# Interface swaps in a nanobody designed against a DUF4886 protein

The target was a DUF4886 domain-containing protein from Verrucomicrobiales.

Target sequence: MKKYLLIIFHLCLLSNVAVAEEKTRILFVGNSYTGQVRGAVTKLFAASPEGKSTELEFVTPGGKTLAFHLANEATTKKIKEGNWDFVVLQDQSQTPAVFPKKFEEAAVKLDKLIDASGAKTVFYQTWGRRDGDKANPKLFPTYESMQKKLSKSYLSAAKRCKARLAPVGDTWSLVRKENPKLGRELYRKDGSHPSAKGAYLAACVFYATIFEKSPGKVGFAGGLSEDERRVVSEALKKTL

Starting nanobody (VHH), numbered sequentially along the chain: EVQLVESGGGLVQAGGSLRLSCVASGITDGFGSMAWYRQPPGNERDWVATILDGNTLYADSVKGRFTVSRDNAKNTLYLQMNSLEPEDTATYYCWDDDNSIWGQGTLVTVSS

Here is the predicted structure of the unmutated complex.
Amino acid sequence: MKKYLLIIFHLCLLSNVAVAEEKTRILFVGNSYTGQVRGAVTKLFAASPEGKSTELEFVTPGGKTLAFHLANEATTKKIKEGNWDFVVLQDQSQTPAVFPKKFEEAAVKLDKLIDASGAKTVFYQTWGRRDGDKANPKLFPTYESMQKKLSKSYLSAAKRCKARLAPVGDTWSLVRKENPKLGRELYRKDGSHPSAKGAYLAACVFYATIFEKSPGKVGFAGGLSEDERRVVSEALKKTL
Amino acid sequence: EVQLVESGGGLVQAGGSLRLSCVASGITDGFGSMAWYRQPPGNERDWVATILDGNTLYADSVKGRFTVSRDNAKNTLYLQMNSLEPEDTATYYCWDDDNSIWGQGTLVTVSS
């Protein structure tokens, strides 16, 4: 009798604390394109009113696809058991453009696992290679040809799953168009991975997609000037 | 540090076969997208084939003659080249897209 009363009392205290300090729990599932924006997402969210109350976790083995994650027991267990509010899905950078059916098949199956866990899926629409795709140059000789296919594939998956789309790729495309110098500076030297400025853009898009609000003026600028941040902000308004 | 080393090049008569290997070292998370390129003498590098998660693509000039494959346990990319023609003469490079790194190349010479 006293043991059960003590256990019930502790459960009530933990329950009250949990209700009073509710945090949004977000899992990011991807590869280096997710891992290399992690720092910017963490800093932007920590510096922002809605983002302060979040828990962020990342599963980002280098070079992996969503099909890999779907077959990976550690990833699927983490999705099922982590009590997430959102799970952000990013496929390998070329797969949604080169093999769109394989991308969508894996995306739909992961979305079903996420839905069954009570979480909401967010598709991380990625950007094309700065100067076209060196691994697939016949299909995607230019940034624009690659981005068109990436954008179409991620939009198709988001519509099919009735999931949110984080339009990082479309925002990136608009920045390249409106400010070509900044657009090229979104990339590291390899013309693929995000620079600090590219990571800032991605973080802004995630914030606006998840919280349905602009991050506003916060203490994190990602190495961007005021004018550069305005270009990113204006592009983001057009893609949401 | 990631390094790529190609091997298996050499001199072969037209109609012959060669198998190229590309061994990757310093990879801890396994492979993503990898490709073969070739550079004919006096020309730019041309794309040959890509493998991504078991799926393959080929340049039109090599379809049906070349096969790309990989052994993840050995961190090795292969290019099987059959029905070789003099125009296949080139230095062959592997490309690791995830790390944006080239190998040093292996020379293939196809004699008539």

All structures described here were modeled, and every effect on binding is a prediction rather than a measurement.

## CDR1 and the flank of CDR2

The first variant, D29A in CDR1, ranked about level with the starting design. Binder Asp29 had hydrogen bonded to the backbone of target Gly62 and, through its own backbone, to target Lys64. Alanine kept no consistent contact with the target. The lost bonds therefore seemed to contribute little, as often happens when water can replace a polar partner. The starting design remained the parent sequence, the best design so far and the basis for the next variant.

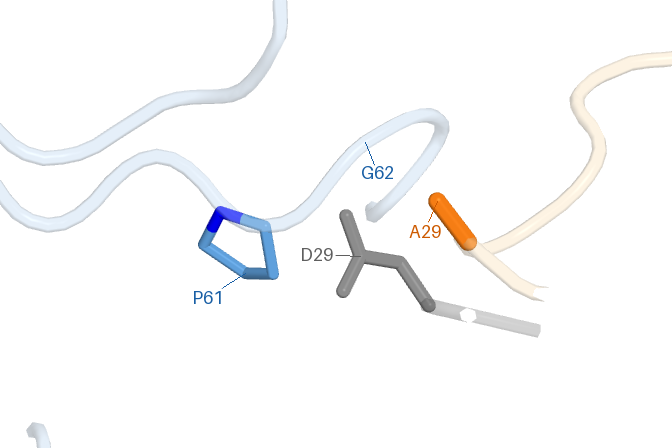
D29A is shown near target Pro61 and Gly62, with the old side chain in gray, the new one in orange and target residues in blue. The close-ups each come from a single predicted structure, whose polar contacts are dashed; a bond that most other predictions lack is treated as absent in the text.

With G30A/L57D, in CDR1 and CDR2 respectively, predicted affinity fell steeply. Binder Gly30 had only grazed target Lys64, whereas Leu57 had rested against target Val98 and Phe99. The variant could not be placed reliably on the target, so its contacts were unknown. A carboxylate would suit that nonpolar patch poorly, and replacing glycine can restrict a loop, but the two effects could not be separated. Neither swap was kept.

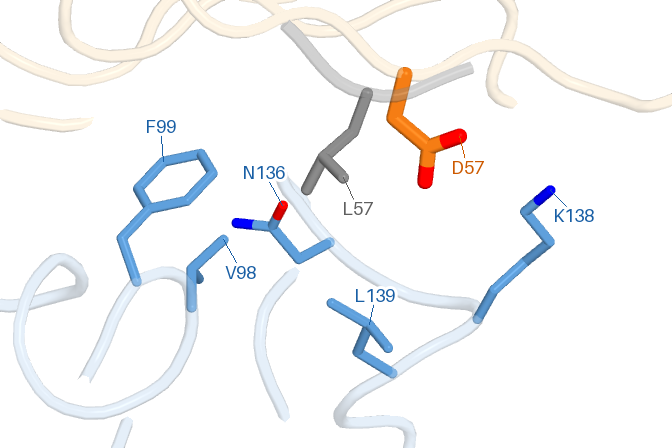
L57D is shown with target Val98, Phe99, Asn136, Lys138 and Leu139.

## CDR3 and the surface around target Gln94

The CDR3 swap D97N ranked higher than the parent sequence. Binder Asp97 had hydrogen bonded to target Gln94, formed a salt bridge with Arg129 and touched Ala135, but it also lay close to the negatively charged target Asp133. Asn97 kept the Gln94 bond and the Ala135 contact, bonded to Arg129 through its own backbone, and gained a hydrogen bond to Asp133. Asparagine is nearly the shape of aspartate but is neutral and can donate hydrogen bonds. Turning a repulsion into a bond probably outweighed the lost salt bridge. D97N was carried forward.

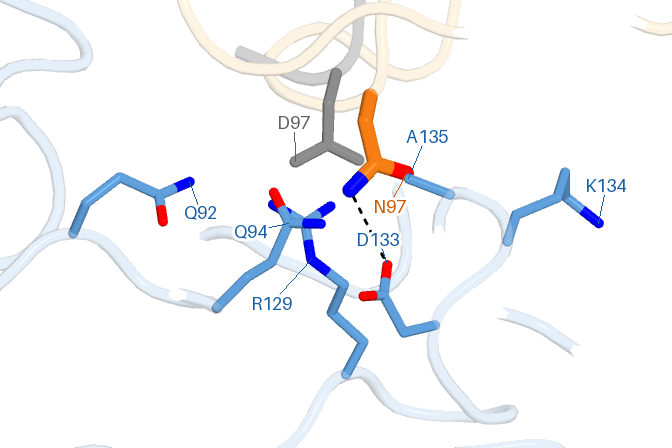
D97N is shown among target Gln92, Gln94, Arg129, Asp133, Lys134 and Ala135.

Lengthening the same side chain with N97Q gave a variant that ranked far lower. No dependable model of the complex emerged to show what became of the bonds to target Gln94, Arg129 and Asp133. Glutamine offers the same amide one methylene farther out, so the result suggested that reach mattered here as well as chemistry. Asn97 stayed.

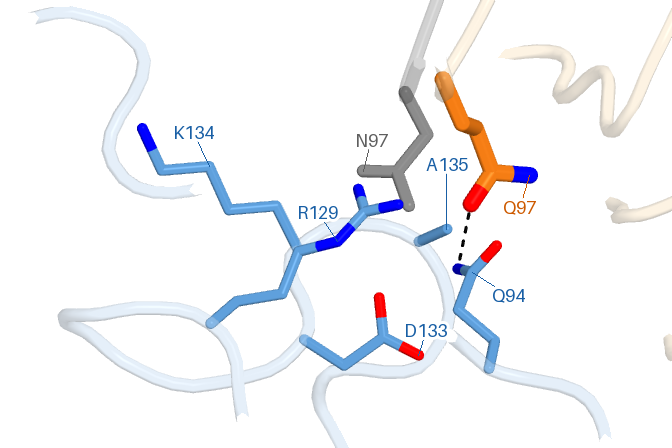
N97Q is shown with target Gln94, Arg129, Asp133, Lys134 and Ala135.

L52R/N97I, which paired a CDR2 swap with another at position 97, was expected to hurt binding severely. Binder Leu52 had lain against target Gln92, Gln94 and Phe99, and the variant's binding geometry was too uncertain to interpret. Arginine brought length and charge to a position filled by a hydrocarbon, while the isoleucine side chain could not reproduce the hydrogen bonds of Asn97. Either could have caused the decline, and both were discarded.

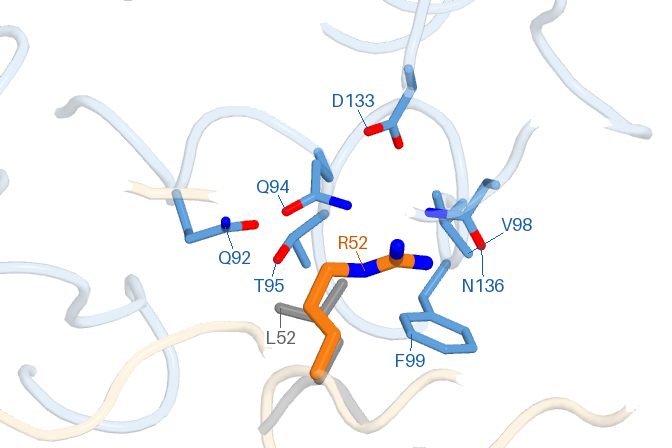
L52R is shown with the variant laid onto the earlier design's pose, near target Gln92, Gln94, Thr95, Val98 and Phe99.

Predicted affinity was essentially unchanged by D98S in CDR3. Binder Asp98 had made only glancing contact with target Gly63, Gln92, Gln94, Arg129 and His193, and serine merely brushed His193. In this parent sequence the side chain appeared too loosely engaged for its charge to matter much. The swap was not adopted.

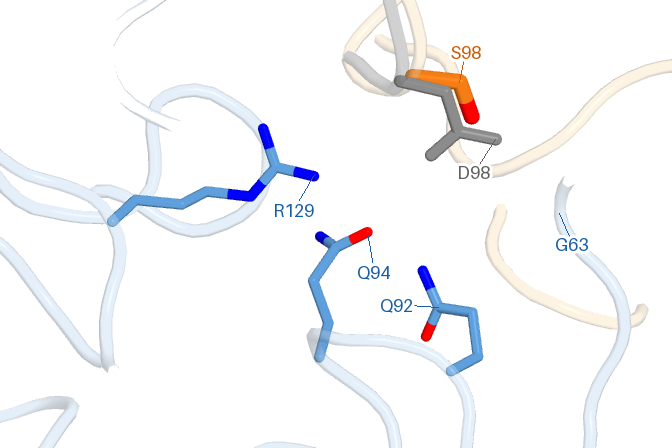
D98S is shown beside target Gly63, Gln92, Gln94 and Arg129.

The variant D53E/N97D ranked lower than the parent sequence. In CDR2, Glu53 still touched target Thr65 but lacked the hydrogen bond that Asp53 had made to it. In CDR3, Asp97 recovered its salt bridge with target Arg129, but again faced Asp133 with a like charge instead of a hydrogen bond. The earlier D97N result made the reversion a likely cause, although a cost from Glu53 could not be excluded. The parent sequence was retained.

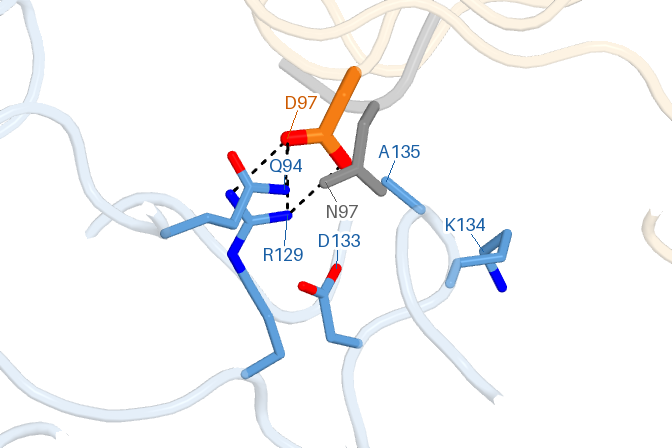
N97D is shown with target Gln94, Arg129, Asp133, Lys134 and Ala135.

## The CDR2 and CDR3 loops

Predicted affinity rose with L52I in CDR2. Isoleucine sat against the same target residues as leucine, namely Gln92, Gln94 and Phe99, and elsewhere binder Asn97 lost its hydrogen bond to Gln94. These contacts did not explain the gain. Isoleucine branches closer to the backbone and may have fitted the surface better or steadied the loop. L52I joined D97N in the parent sequence.

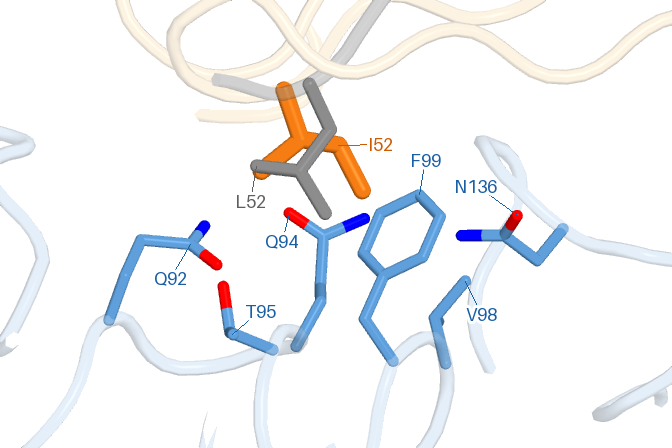
L52I is shown among target Gln92, Gln94, Thr95, Val98, Phe99 and Asn136.

D53E/S100A, in CDR2 and CDR3 respectively, was expected to help binding. Binder Glu53 gave up the hydrogen bond to target Thr65 while staying in contact with it, and now reached Lys64, lying against it and forming a salt bridge. Binder Ala100 remained against target Asp190 without the hydrogen bond that serine had made to its backbone.

The new ion pair, allowed by the longer acid, was a plausible source of the gain. However, neither swap was tested alone, and Glu53 had not formed that bridge in D53E/N97D, so the credit belonged to the pair. Both swaps were carried forward.

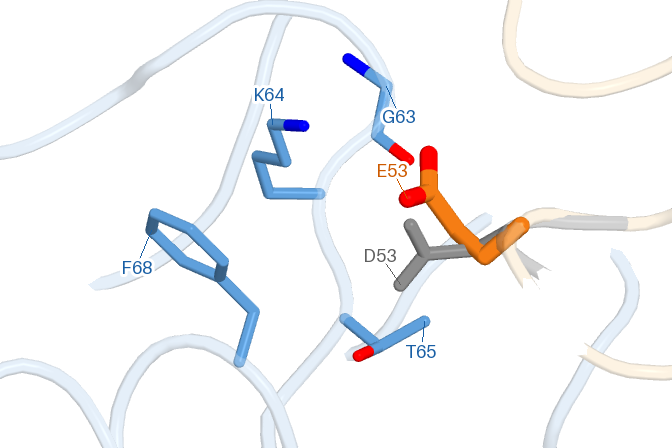
D53E is shown near target Gly63, Lys64, Thr65 and Phe68.

Applied alone to the updated parent sequence, N97D ranked far lower. Asp97 regained a hydrogen bond to target Gln94 and the salt bridge with Arg129, but the bond to Asp133 gave way to a close approach of like charges. Elsewhere, binder Ala35 lost contact with target Ala135, and binder Asp98 lost a salt bridge to Arg129 that was present in this parent sequence. The single swap strengthened the inference that an acid beside target Asp133 cost more than its own salt bridge repaid. Asn97 was kept.

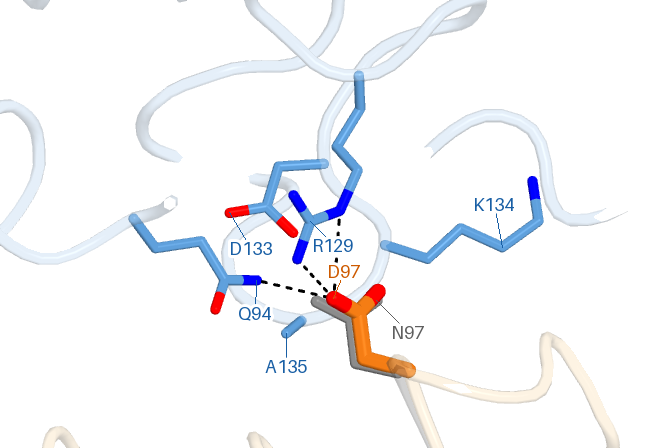
N97D is shown amid target Gln94, Arg129, Asp133, Lys134 and Ala135.

## The CDR2 surface and CDR1

T50P in CDR2 caused a large fall in predicted affinity. Binder Thr50 had nestled against target Ala135 and hydrogen bonded to its backbone, whereas the proline variant yielded no trustworthy bound arrangement. Proline lacks both the hydroxyl and the backbone NH of threonine, so it may have removed that bond and distorted the local strand as well. The swap was dropped.

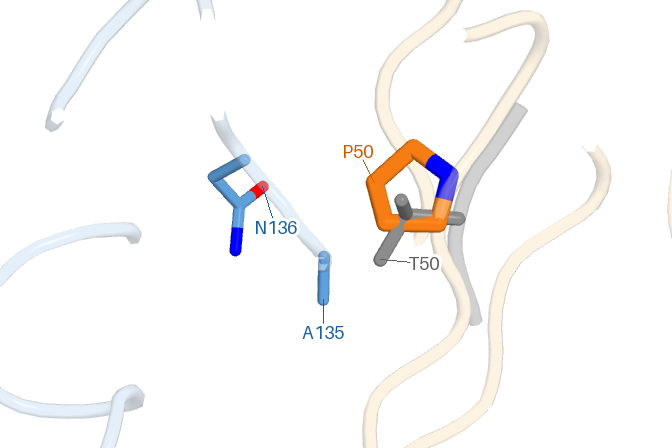
T50P is shown next to target Ala135 and Asn136.

The CDR2 variant N55D/L57D ranked much lower than the parent sequence. Binder Asp55 preserved the contacts of asparagine with target Phe99 and Lys102, and replaced a hydrogen bond to Lys102 with a salt bridge. Binder Asp57, however, left the Val98 and Phe99 patch that leucine had covered and only skimmed target Asn136. Loss of this hydrophobic contact was the likelier cause, since both variants containing L57D fared badly, though that swap was never isolated. Neither swap was retained.

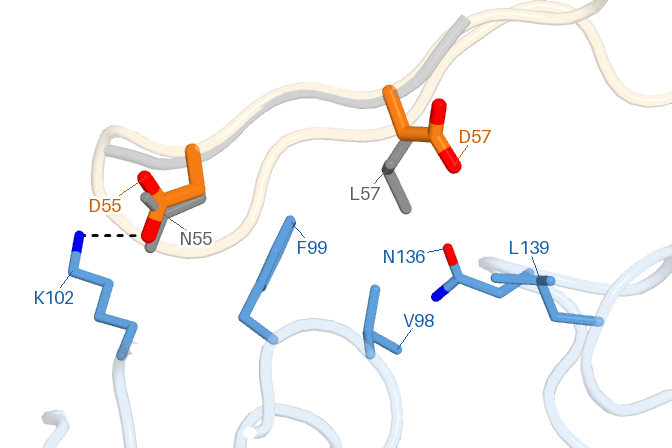
N55D/L57D is shown with target Val98, Phe99, Lys102, Asn136 and Leu139.

N55Q left the ranking about where it was. Glutamine still lay against target Phe99 and the helical residue Lys102, but made no hydrogen bond to the lysine. That bond thus appeared dispensable when the surface contact was preserved. The parent sequence kept Asn55.

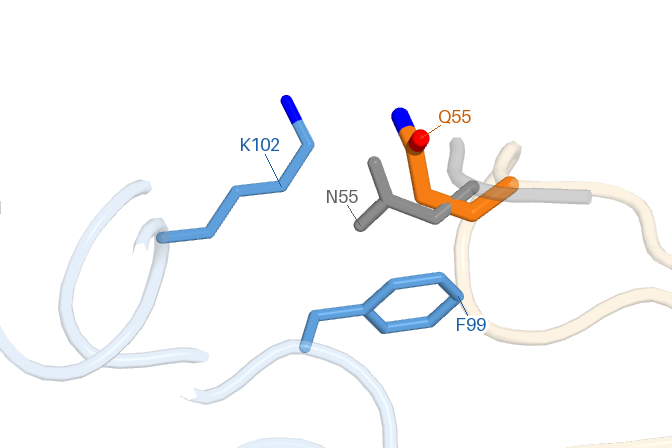
N55Q is shown beside target Phe99 and Lys102.

In CDR1, S33D was expected to hurt binding greatly. Aspartate kept the hydrogen bond that serine had made to target Gln94 and added a salt bridge with Arg129, but contacts were lost elsewhere. Binder Ala35 no longer touched target Ala135, framework Trp47 lost its hydrogen bond to the Ala135 backbone, and binder Leu57 parted from target Val98. The larger, charged side chain may have shifted the nanobody on the target, at a cost that the new ion pair did not cover. Ser33 was retained.

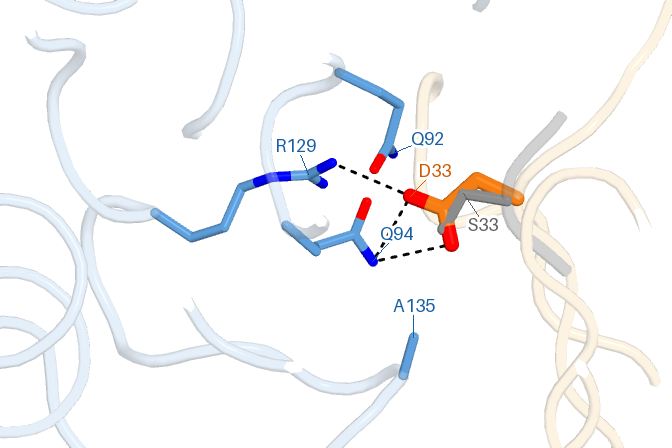
S33D is shown with target Gln92, Gln94, Arg129 and Ala135.

## The whole interface

The best design overall carried L52I/D53E/D97N/S100A. It ranked far higher than the starting nanobody, and its interface was modeled with confidence.

Final sequence: EVQLVESGGGLVQAGGSLRLSCVASGITDGFGSMAWYRQPPGNERDWVATIIEGNTLYADSVKGRFTVSRDNAKNTLYLQMNSLEPEDTATYYCWDNDNAIWGQGTLVTVSS

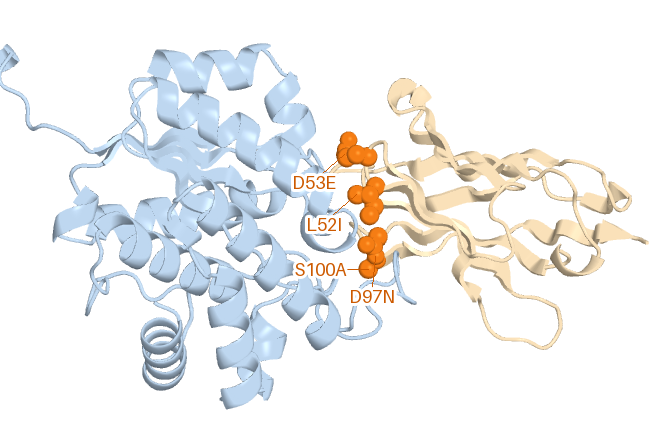
The whole final complex is shown with the target in pale blue, the binder in pale orange and the side chains that differ from the start as orange spheres.

Much of the modeled interface centered on the target loop residues from Arg129 to Pro137. Here the predictions favored a short, neutral amide at binder position 97, able to hydrogen bond to target Asp133. Around it, binder Trp47 and Thr50 bonded to the backbone of target Ala135, while binder Tyr37, Trp95 and Trp102 lay against target Lys134. Of these supporting residues, only Thr50 was varied.

Toward target Gln94, Val98 and Phe99, the predictions favored a small, uncharged serine at binder position 33, isoleucine over leucine at 52, and probably a hydrophobic side chain at 57. Glu53, within reach of target Lys64, was favored in combination with Ala100 against target Asp190. Positions 29, 55 and 98 each tolerated the single swap tested alone, although Asp98 was replaced before its salt bridge with target Arg129 appeared.

The predictions argued against an acid or a longer amide at 97, proline at 50, and aspartate at 33 and probably at 57. Aspartates at 33 and 97 each formed a salt bridge with target Arg129 yet lowered predicted affinity, so a nearby opposite charge was not sufficient reason to add an acid. The favored side chains suited all of their target neighbors and left the surrounding close contacts intact.